# Designing a nanobody against a bacterial MBG domain-containing protein

The target was a bacterial MBG domain-containing protein, possibly a single domain of it: MVPNSSFRTVTPSDTYAIKGGPARALYVGGTGAVAALNENGVAVTFEAVPAGAVLPIATARVNATGTTATNIIAL

The starting binder was a 122-residue nanobody: QVQLQESGGGLVQAGGSLRLSCAASGNTSSIYQTGWYRQAPGKEREFVASISSRGDKYYADSVKGRFTISRDNAKNTVYLQMNSLKPEDTAVYYCAVLVLIDRSRNRYRYYWGQGTQVTVSS

This is the structural model for those sequences.
């Protein structure tokens, strides 16, 4: 089994970037909305994201405002 | 608006294969990702596989090497090829799409199909 060293728990923040650098995608463990900055620094929102989804967004920051999903992991 | 139709479910013996289809209609140009999720009785819905509009594919660890997701853009259809099926794969399989619903605000939303039953007998 090869560990995936890219997986990092994300604490949503309106000011701080994802620890360890940008994510190439986001795993969502708890259902809800996700607000994040795209590659251009523009806010993007994802509504009704189901538990287990992998959001195909490259992002440096998951915002606290607009995010109700839980257990978010940077991939 | 986008409408989804899953098909291809059924009863199969362990070790067998099934191919699920998720056909999309309506405003399909706004689809950013299509995925498959499954829910067994008494369990939470879980991710199975997804494919983005750019072609990036993701799989749950429990299905890697057995399931393959693919897309036919001409038919607006995403397929899940399920090989080496196990009784643990028994579930209702749902197609879900991630859709851009408001370009000015960069808002995206998940929409779900009604599901198709897969039953794997031992």
């Amino acid at each position: 089994m090869v560990p995936n060293s890219s997986f990092r728990t994300v604490t949503p923040s309106d000011t701080y970037a994802i620890k360890g650098g940008p994510a190439r995608a986001l795993y969502v463990g708890g259902t809800g909305a996700v607000a994040a900055l795209n590659e251009n620094g523009v806010a993007v929102t994802f509504e009704a994201v189901p538990a287990g989804a992998v959001l195909p967004i490259a992002t440096a920051r998951v915002n606290a405002t607009g995010t109700t999903a839980t257990n978010i992991i940077a991939l | 608006q986008v409408q989804l139709q899953e098909s291809g479910g059924g009863l199969v013996q362990a070790g067998g294969s099934l191919r699920l289809s998720c056909a999309a209609s309506g405003n399909t140009s706004s689809i950013y990702q299509t995925g498959w999720y499954r829910q067994a009785p008494g369990k939470e819905r879980e991710f199975v596989a997804s494919i983005s509009s750019r072609g990036d594919k993701y799989y749950a660890d429990s299905v890697k090497g057995r399931f393959t997701i693919s897309r036919d853009n001409a038919k607006n259809t995403v397929y899940l090829q399920m090989n080496s099926l196990k009784p643990e794969d028994t579930a209702v399989y749902y197609c879900a799409v991630l859709v851009l619903i408001d370009r000015s605000r960069n808002r995206y939303r998940y929409y779900w199909g009604q599901g198709t039953q897969v039953t794997v007998s031992s």

Nothing was tested at the bench; all structures and effects on binding were computed. Numbering is sequential along each chain, not by antibody convention, and residues are the binder's unless labelled as the target's.

The nanobody's third binding loop, CDR3, lay along a target strand, with Asn106, Tyr108 and Tyr110 forming backbone hydrogen bonds to target Thr45 and Glu47. Arg107 and Arg109 made salt bridges to target Glu47, while Leu98, Tyr108 and Tyr110 covered nonpolar surface including target Phe46, Val49 and Leu55. From the framework, Tyr37 and Trp112 met target Pro50, and Phe47 met target Gly52. Gln33 in CDR1 hydrogen-bonded to the backbone of target Val54, against which Tyr58 in CDR2 also rested. Each mutant was compared with its parent, the best design up to that point.

1. The changes p.Gln33Glu/p.Arg109Tyr/p.Tyr110Phe altered the partners of target Val54, Glu47 and the patch around Pro50. The predicted effect was very unfavorable. No reliable pose emerged, but trading a positive charge for a negative one and removing a hydroxyl could each have contributed.

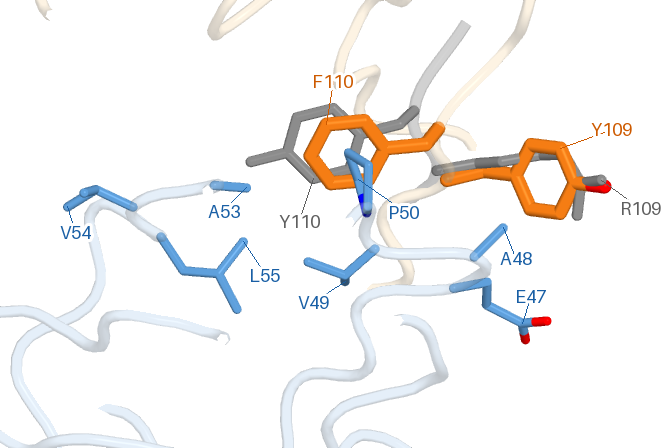
The changes p.Arg109Tyr/p.Tyr110Phe, with old side chains gray, new ones orange, and target residues, including Glu47, Val49 and Pro50, blue. Only one of the repeated predictions is pictured each time, with dashes for its possible hydrogen bonds; only those that persist from model to model count as bonds in the text.

2. In p.Ser104Arg/p.Asn106Leu, the serine had no stable contact, while the asparagine touched target Val44 and paired with the target Thr45 backbone. Predicted binding improved, and this became the parent. Arg104 found no steady partner, but Leu106 kept the old contacts and added target Val42. Leucine probably suited the two nonpolar valines better, although Arg109 and Tyr110 gave up some contact around target Glu47.

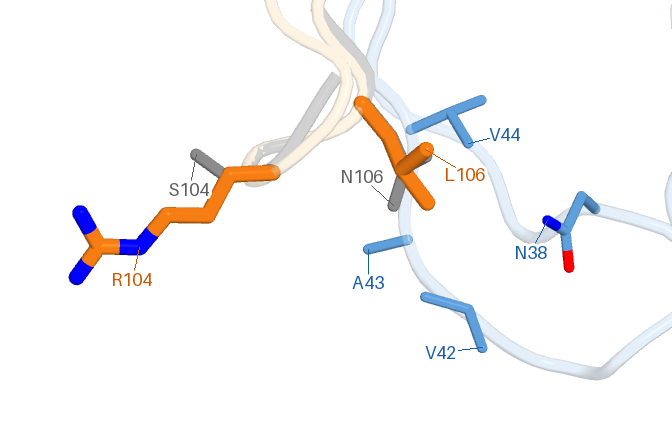
The changes p.Ser104Arg/p.Asn106Leu with target Val42, Ala43 and Val44.

3. Next, p.Ser52Arg/p.Tyr58Leu/p.Tyr108Thr replaced residues resting on target Pro56, Val54 and the Val44 and Phe46 pair, respectively. Modelled binding came out much weaker than the parent's. The binder could not be placed reliably; threonine may have been too short to cover the strand.

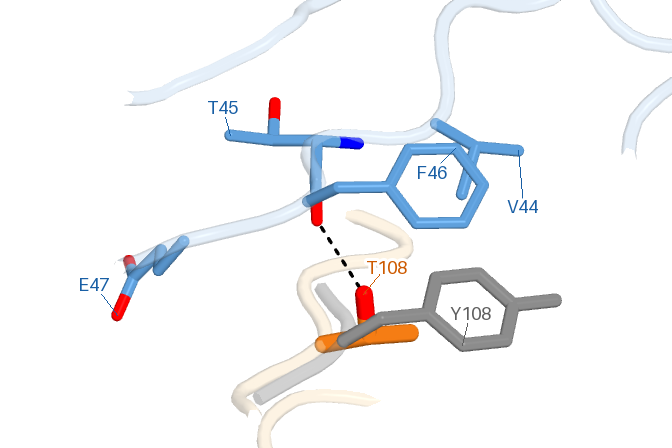
The change p.Tyr108Thr beside target Val44 through Glu47.

4. The mutant p.Ser52Asn/p.Tyr58Pro/p.Tyr110Ala altered the same two CDR2 contacts and the ring covering target Val49, Pro50 and Leu55. The prediction was strongly unfavorable. With the pose uncertain, plausible causes were a backbone distorted by proline and a patch left bare by alanine.

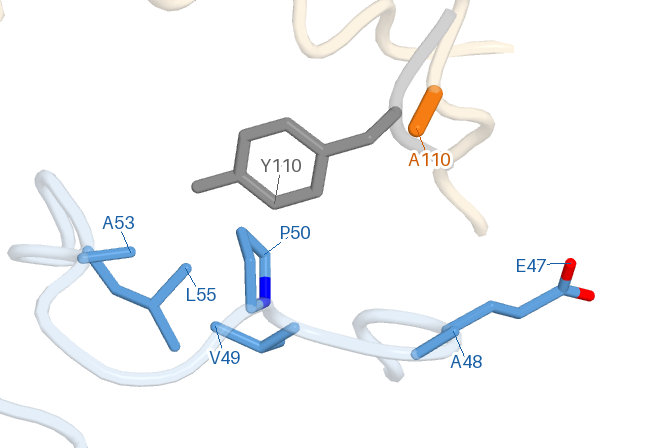
The change p.Tyr110Ala, overlaid on the parent's pose, near target Val49, Pro50 and Leu55.

5. In p.Ile101Tyr/p.Tyr108Glu, the isoleucine had grazed target Glu47 and the tyrosine had covered target Val44 and Phe46. Computed binding worsened sharply. No dependable structure resulted, though a carboxylate seemed ill suited to nonpolar surface beside target Glu47.

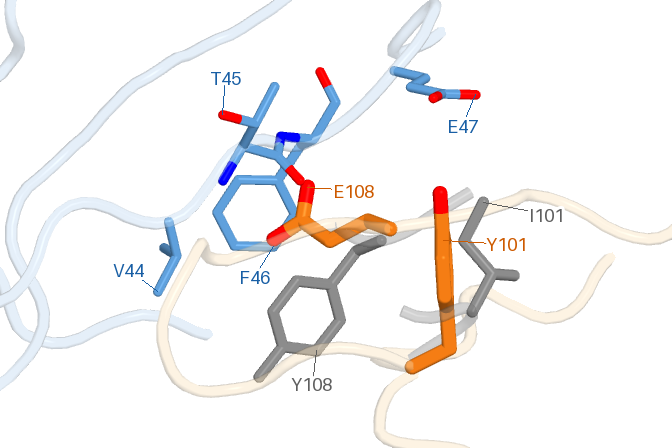
The changes p.Ile101Tyr/p.Tyr108Glu, overlaid on the parent's pose, with target Val44 through Glu47.

6. The pair p.Arg107Lys/p.Tyr110Leu replaced a salt-bridge partner of target Glu47 and the ring over target Pro50. Binding was predicted to be far weaker. The pose was unresolved, but keeping charge and hydrophobicity was apparently insufficient, suggesting that shape mattered at one or both sites.

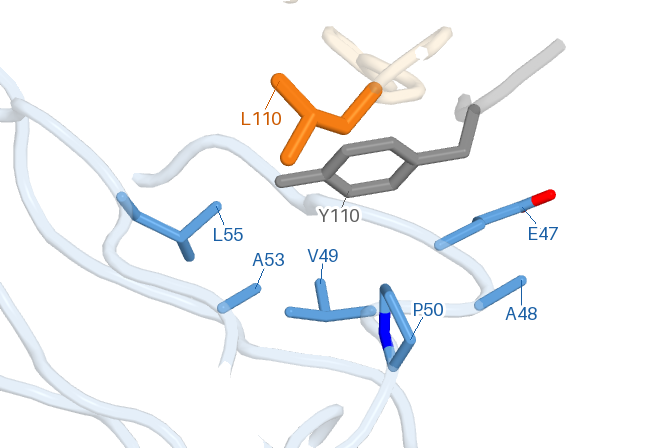
The change p.Tyr110Leu near target Val49, Pro50 and Leu55.

7. The changes p.Asp56Glu/p.Tyr58Trp/p.Tyr110Trp enlarged a salt-bridge partner of target Arg24 and the rings on target Val54 and Pro50. The computed effect was very unfavorable. Glu56 kept the bridge, and Trp58 added target Arg24, Ala25 and Leu75. Trp110 gained target Ala53 but lost target Val49 and Leu55, so a poorer fit there may have outweighed the additions.

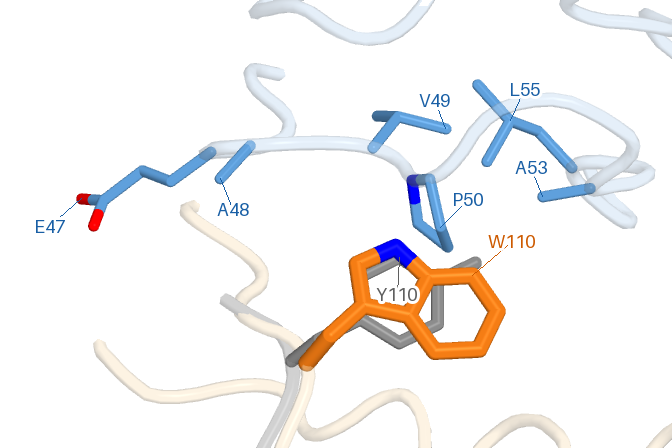
The change p.Tyr110Trp with target Val49, Pro50, Ala53 and Leu55.

8. In p.Tyr58Val/p.Arg107Phe, the old residues had engaged target Val54 and Glu47. Predicted binding fell steeply. Val58 still reached target Val54, and Phe107 lay against target Thr45 and Glu47 without a salt bridge. The missing charge was a likely cost, as was the smaller side chain at 58.

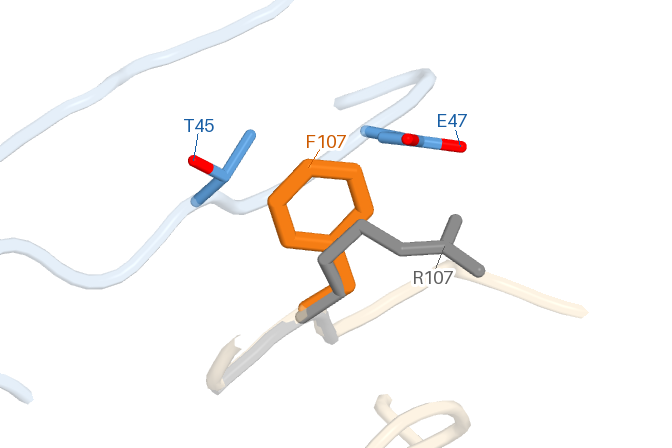
The change p.Arg107Phe beside target Thr45 and Glu47.

9. The mutant p.Leu106Gly/p.Tyr110Glu replaced the side chains covering target Val42 and Val44 and the target Pro50 patch. Modelled binding came out much weaker. No trustworthy pose was found; both changes presumably removed nonpolar cover.

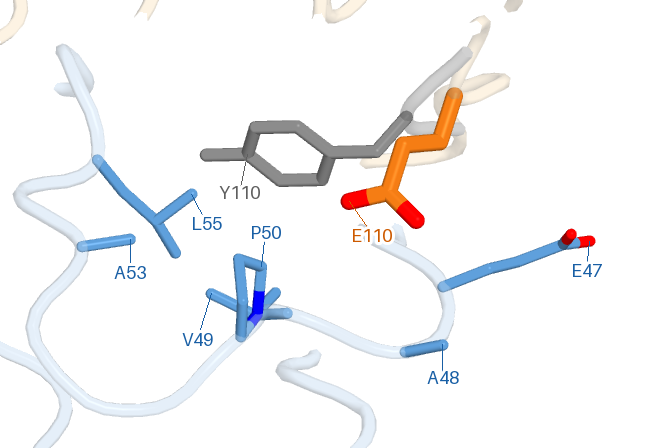
The change p.Tyr110Glu, overlaid on the parent's pose, near target Glu47, Val49 and Pro50.

10. The pair p.Arg107Ser/p.Tyr108Thr shortened neighbors that had engaged target Glu47, Val44 and Phe46. The prediction was heavily unfavorable. Placement was uncertain, but small hydroxyl-bearing side chains probably replaced neither the charge nor the ring.

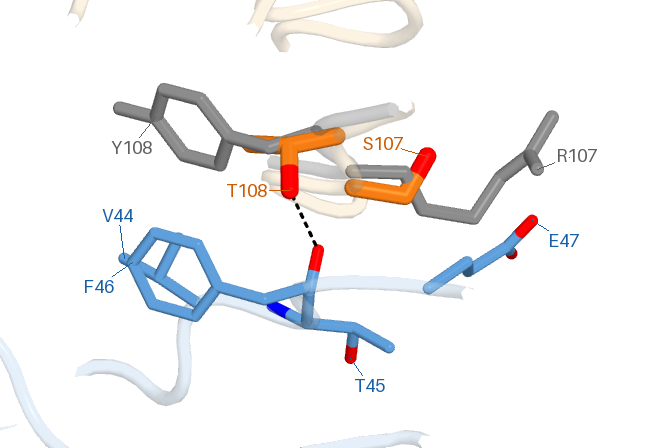
The changes p.Arg107Ser/p.Tyr108Thr along target Val44 through Glu47.

11. In p.Asp56Thr/p.Arg107His, both old residues had formed salt bridges, to target Arg24 and Glu47 respectively. Computed binding worsened. Thr56 had no stable partner, His107 touched target Thr45 and hydrogen-bonded to target Glu47, and Tyr108 lost target Val44. That hydrogen bond may have only partly compensated for the missing charge pairs.

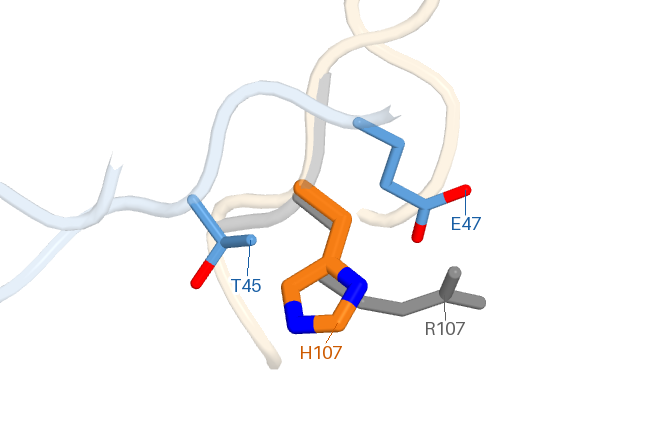
The change p.Arg107His beside target Thr45 and Glu47.

12. The changes p.Thr28Ile/p.Ile31Phe/p.Tyr32Leu fell in CDR1, where the first two residues lacked steady contacts and Tyr32 grazed target Pro56. Predicted binding came out stronger, making this the parent. Ile28 and Phe31 remained unengaged, while Leu32 settled against target Phe46 and Pro56. Leu98 lost target Pro56 and Tyr110 lost target Leu55. A better nonpolar fit at 32 was a plausible cause, though it was not isolated.

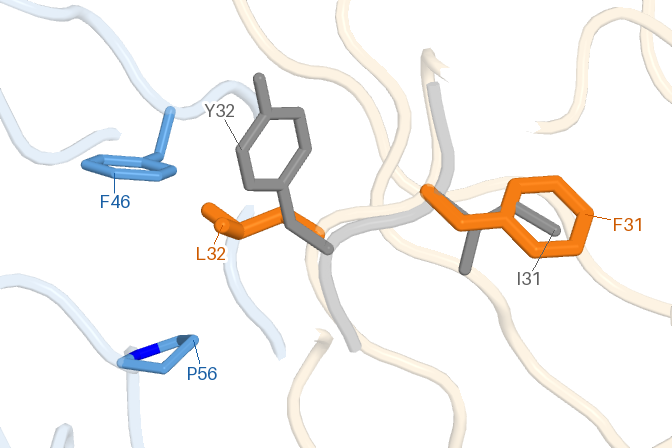
The changes p.Ile31Phe/p.Tyr32Leu with target Phe46 and Pro56.

13. The mutant p.Leu98Phe/p.Arg109Lys altered a contact with target Phe46 and a salt bridge to target Glu47. The modelled effect was very unfavorable. Phe98 added target Val49 and Leu55, but Tyr110 lost target Val49, and Lys109 scarcely reached target Glu47. The new ring may have crowded Tyr110, compounding the lost bridge.

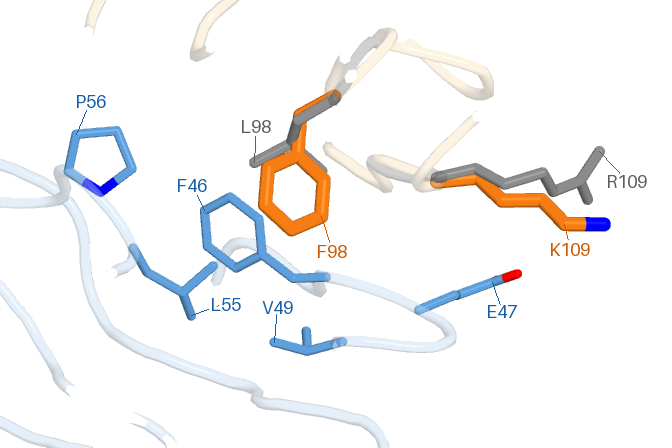
The changes p.Leu98Phe/p.Arg109Lys with target Phe46, Glu47, Val49 and Leu55.

14. The pair p.Ile101Val/p.Arg105Gly trimmed residues that had only brushed target Glu47 and Ala43. Predicted binding improved, and both were carried forward. Val101 made no stable contact, Gly105 grazed target Val44, and Leu106 lost that valine. These contacts did not explain the gain; glycine perhaps eased the loop's turn.

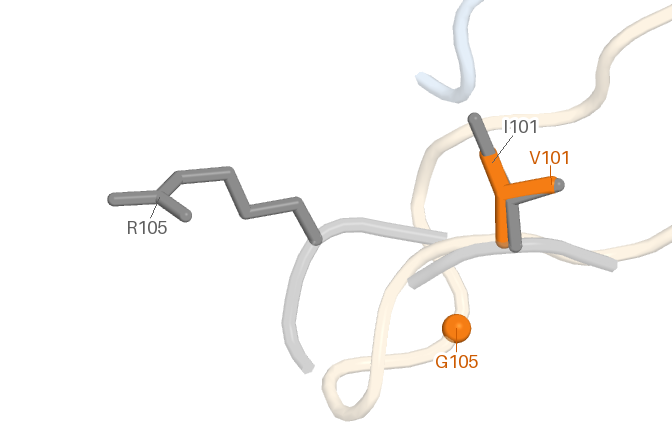
The changes p.Ile101Val/p.Arg105Gly, with the earlier binder overlaid on the mutant's pose and no target residue near enough to draw.

15. In p.Leu32Trp/p.Tyr110Ile, the leucine had rested on target Pro56 and the tyrosine on target Val49 and Pro50. Computed binding came out far weaker. No reliable pose was available, but tryptophan may have been too bulky, or isoleucine a poor substitute for a flat ring.

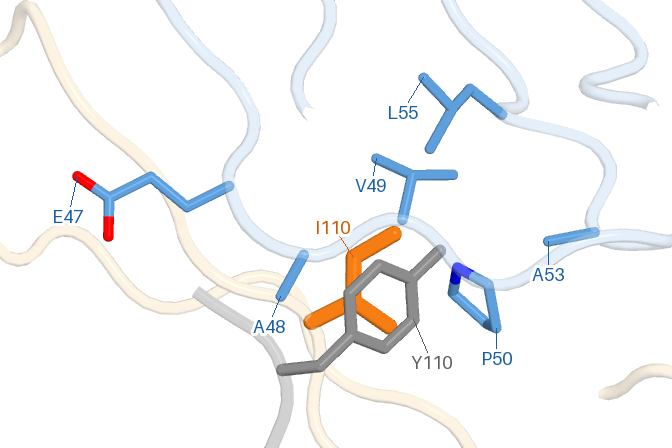
The change p.Tyr110Ile near target Val49, Pro50 and Leu55.

16. The changes p.Ser52Asn/p.Gly105Trp enlarged one residue touching target Pro56 and another skimming target Val44. The predicted effect was unfavorable. Asn52 kept its contact, Trp105 brushed target Ala43, Leu106 regained target Val44, and Arg107 lost target Thr45. Tryptophan possibly restricted the loop while burying little surface.

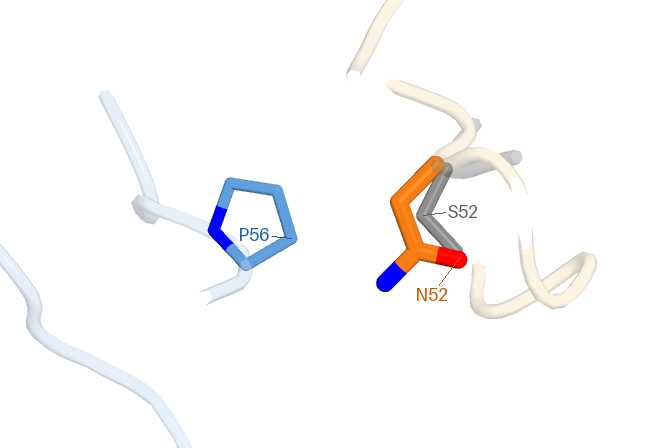
The change p.Ser52Asn beside target Pro56.

17. The pair p.Tyr58Leu/p.Tyr108Asn replaced the rings on target Val54 and on target Val44 and Phe46. Modelled binding worsened greatly. Leu58 kept its contact, and Asn108 retained the backbone bonds and target Phe46 but lost target Val44. Leu32, Gln33 and Ser52 all left target Pro56, although Leu98 gained it and Tyr110 regained its backbone bond. Backbone pairing alone appeared insufficient.

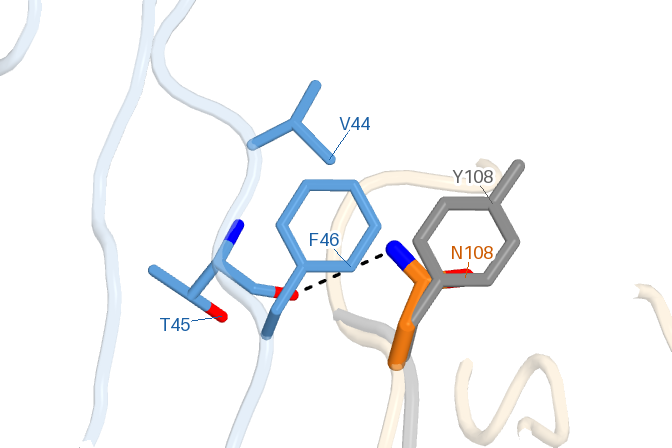
The change p.Tyr108Asn with target Val44, Thr45 and Phe46.

18. In p.Leu106Tyr/p.Tyr108Arg, the old residues had paired with the target strand and covered its Val42, Val44 and Phe46. Predicted binding came out much weaker. Those contacts survived, but the binder shifted, taking Leu32 and Ser52 off target Pro56 and Tyr58 off target Val54. New contacts elsewhere apparently did not make up for the displacement.

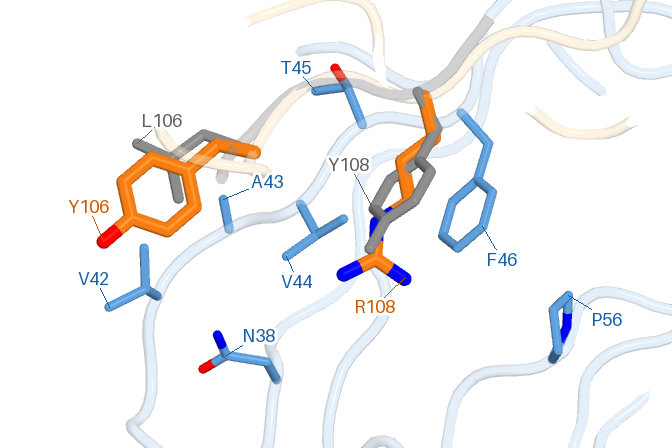
The changes p.Leu106Tyr/p.Tyr108Arg with target Val42, Val44, Phe46 and Pro56.

The best design was mutant 14, carrying p.Thr28Ile/p.Ile31Phe/p.Tyr32Leu/p.Ile101Val/p.Ser104Arg/p.Arg105Gly/p.Asn106Leu. Its interface was modelled with confidence, and it was predicted to bind far better than the start.

Its sequence was: QVQLQESGGGLVQAGGSLRLSCAASGNISSFLQTGWYRQAPGKEREFVASISSRGDKYYADSVKGRFTISRDNAKNTVYLQMNSLKPEDTAVYYCAVLVLVDRRGLRYRYYWGQGTQVTVSS

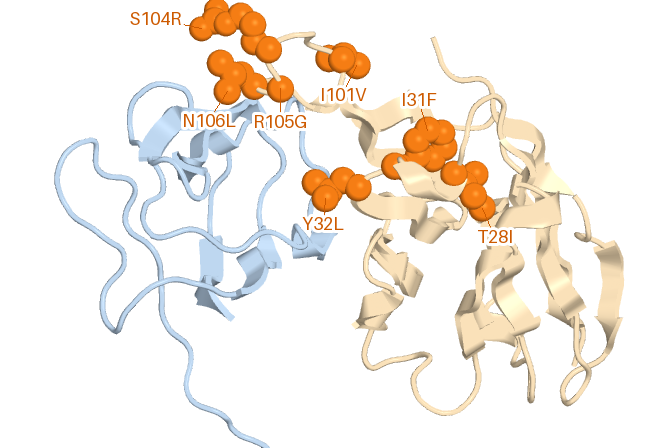
The final complex, with the target pale blue, the binder pale orange, and side chains differing from the start as orange spheres.

The predictions favored a CDR3 paired with the backbone of target Thr45 and Glu47, with Tyr108 covering target Val44 and Phe46, Tyr110 covering target Val49 and Pro50, and arginines at 107 and 109 bridging to target Glu47. Every mutant altering one of these four fared worse, even with conservative replacements, although each also carried other changes.

Around that core they favored medium-sized nonpolar side chains: leucines at 32, 98 and 106, meeting target Pro56, Phe46 and Val42. Glycine at 105 accompanied a gain. Gln33, Ser52 and Tyr58 held target Val54 and Pro56, while Tyr37, Phe47 and Trp112 covered target Pro50 and Gly52. The predictions argued against swapping the interface tyrosines, giving up salt bridges, putting charge on the nonpolar patches, or adding bulk merely to gain contacts.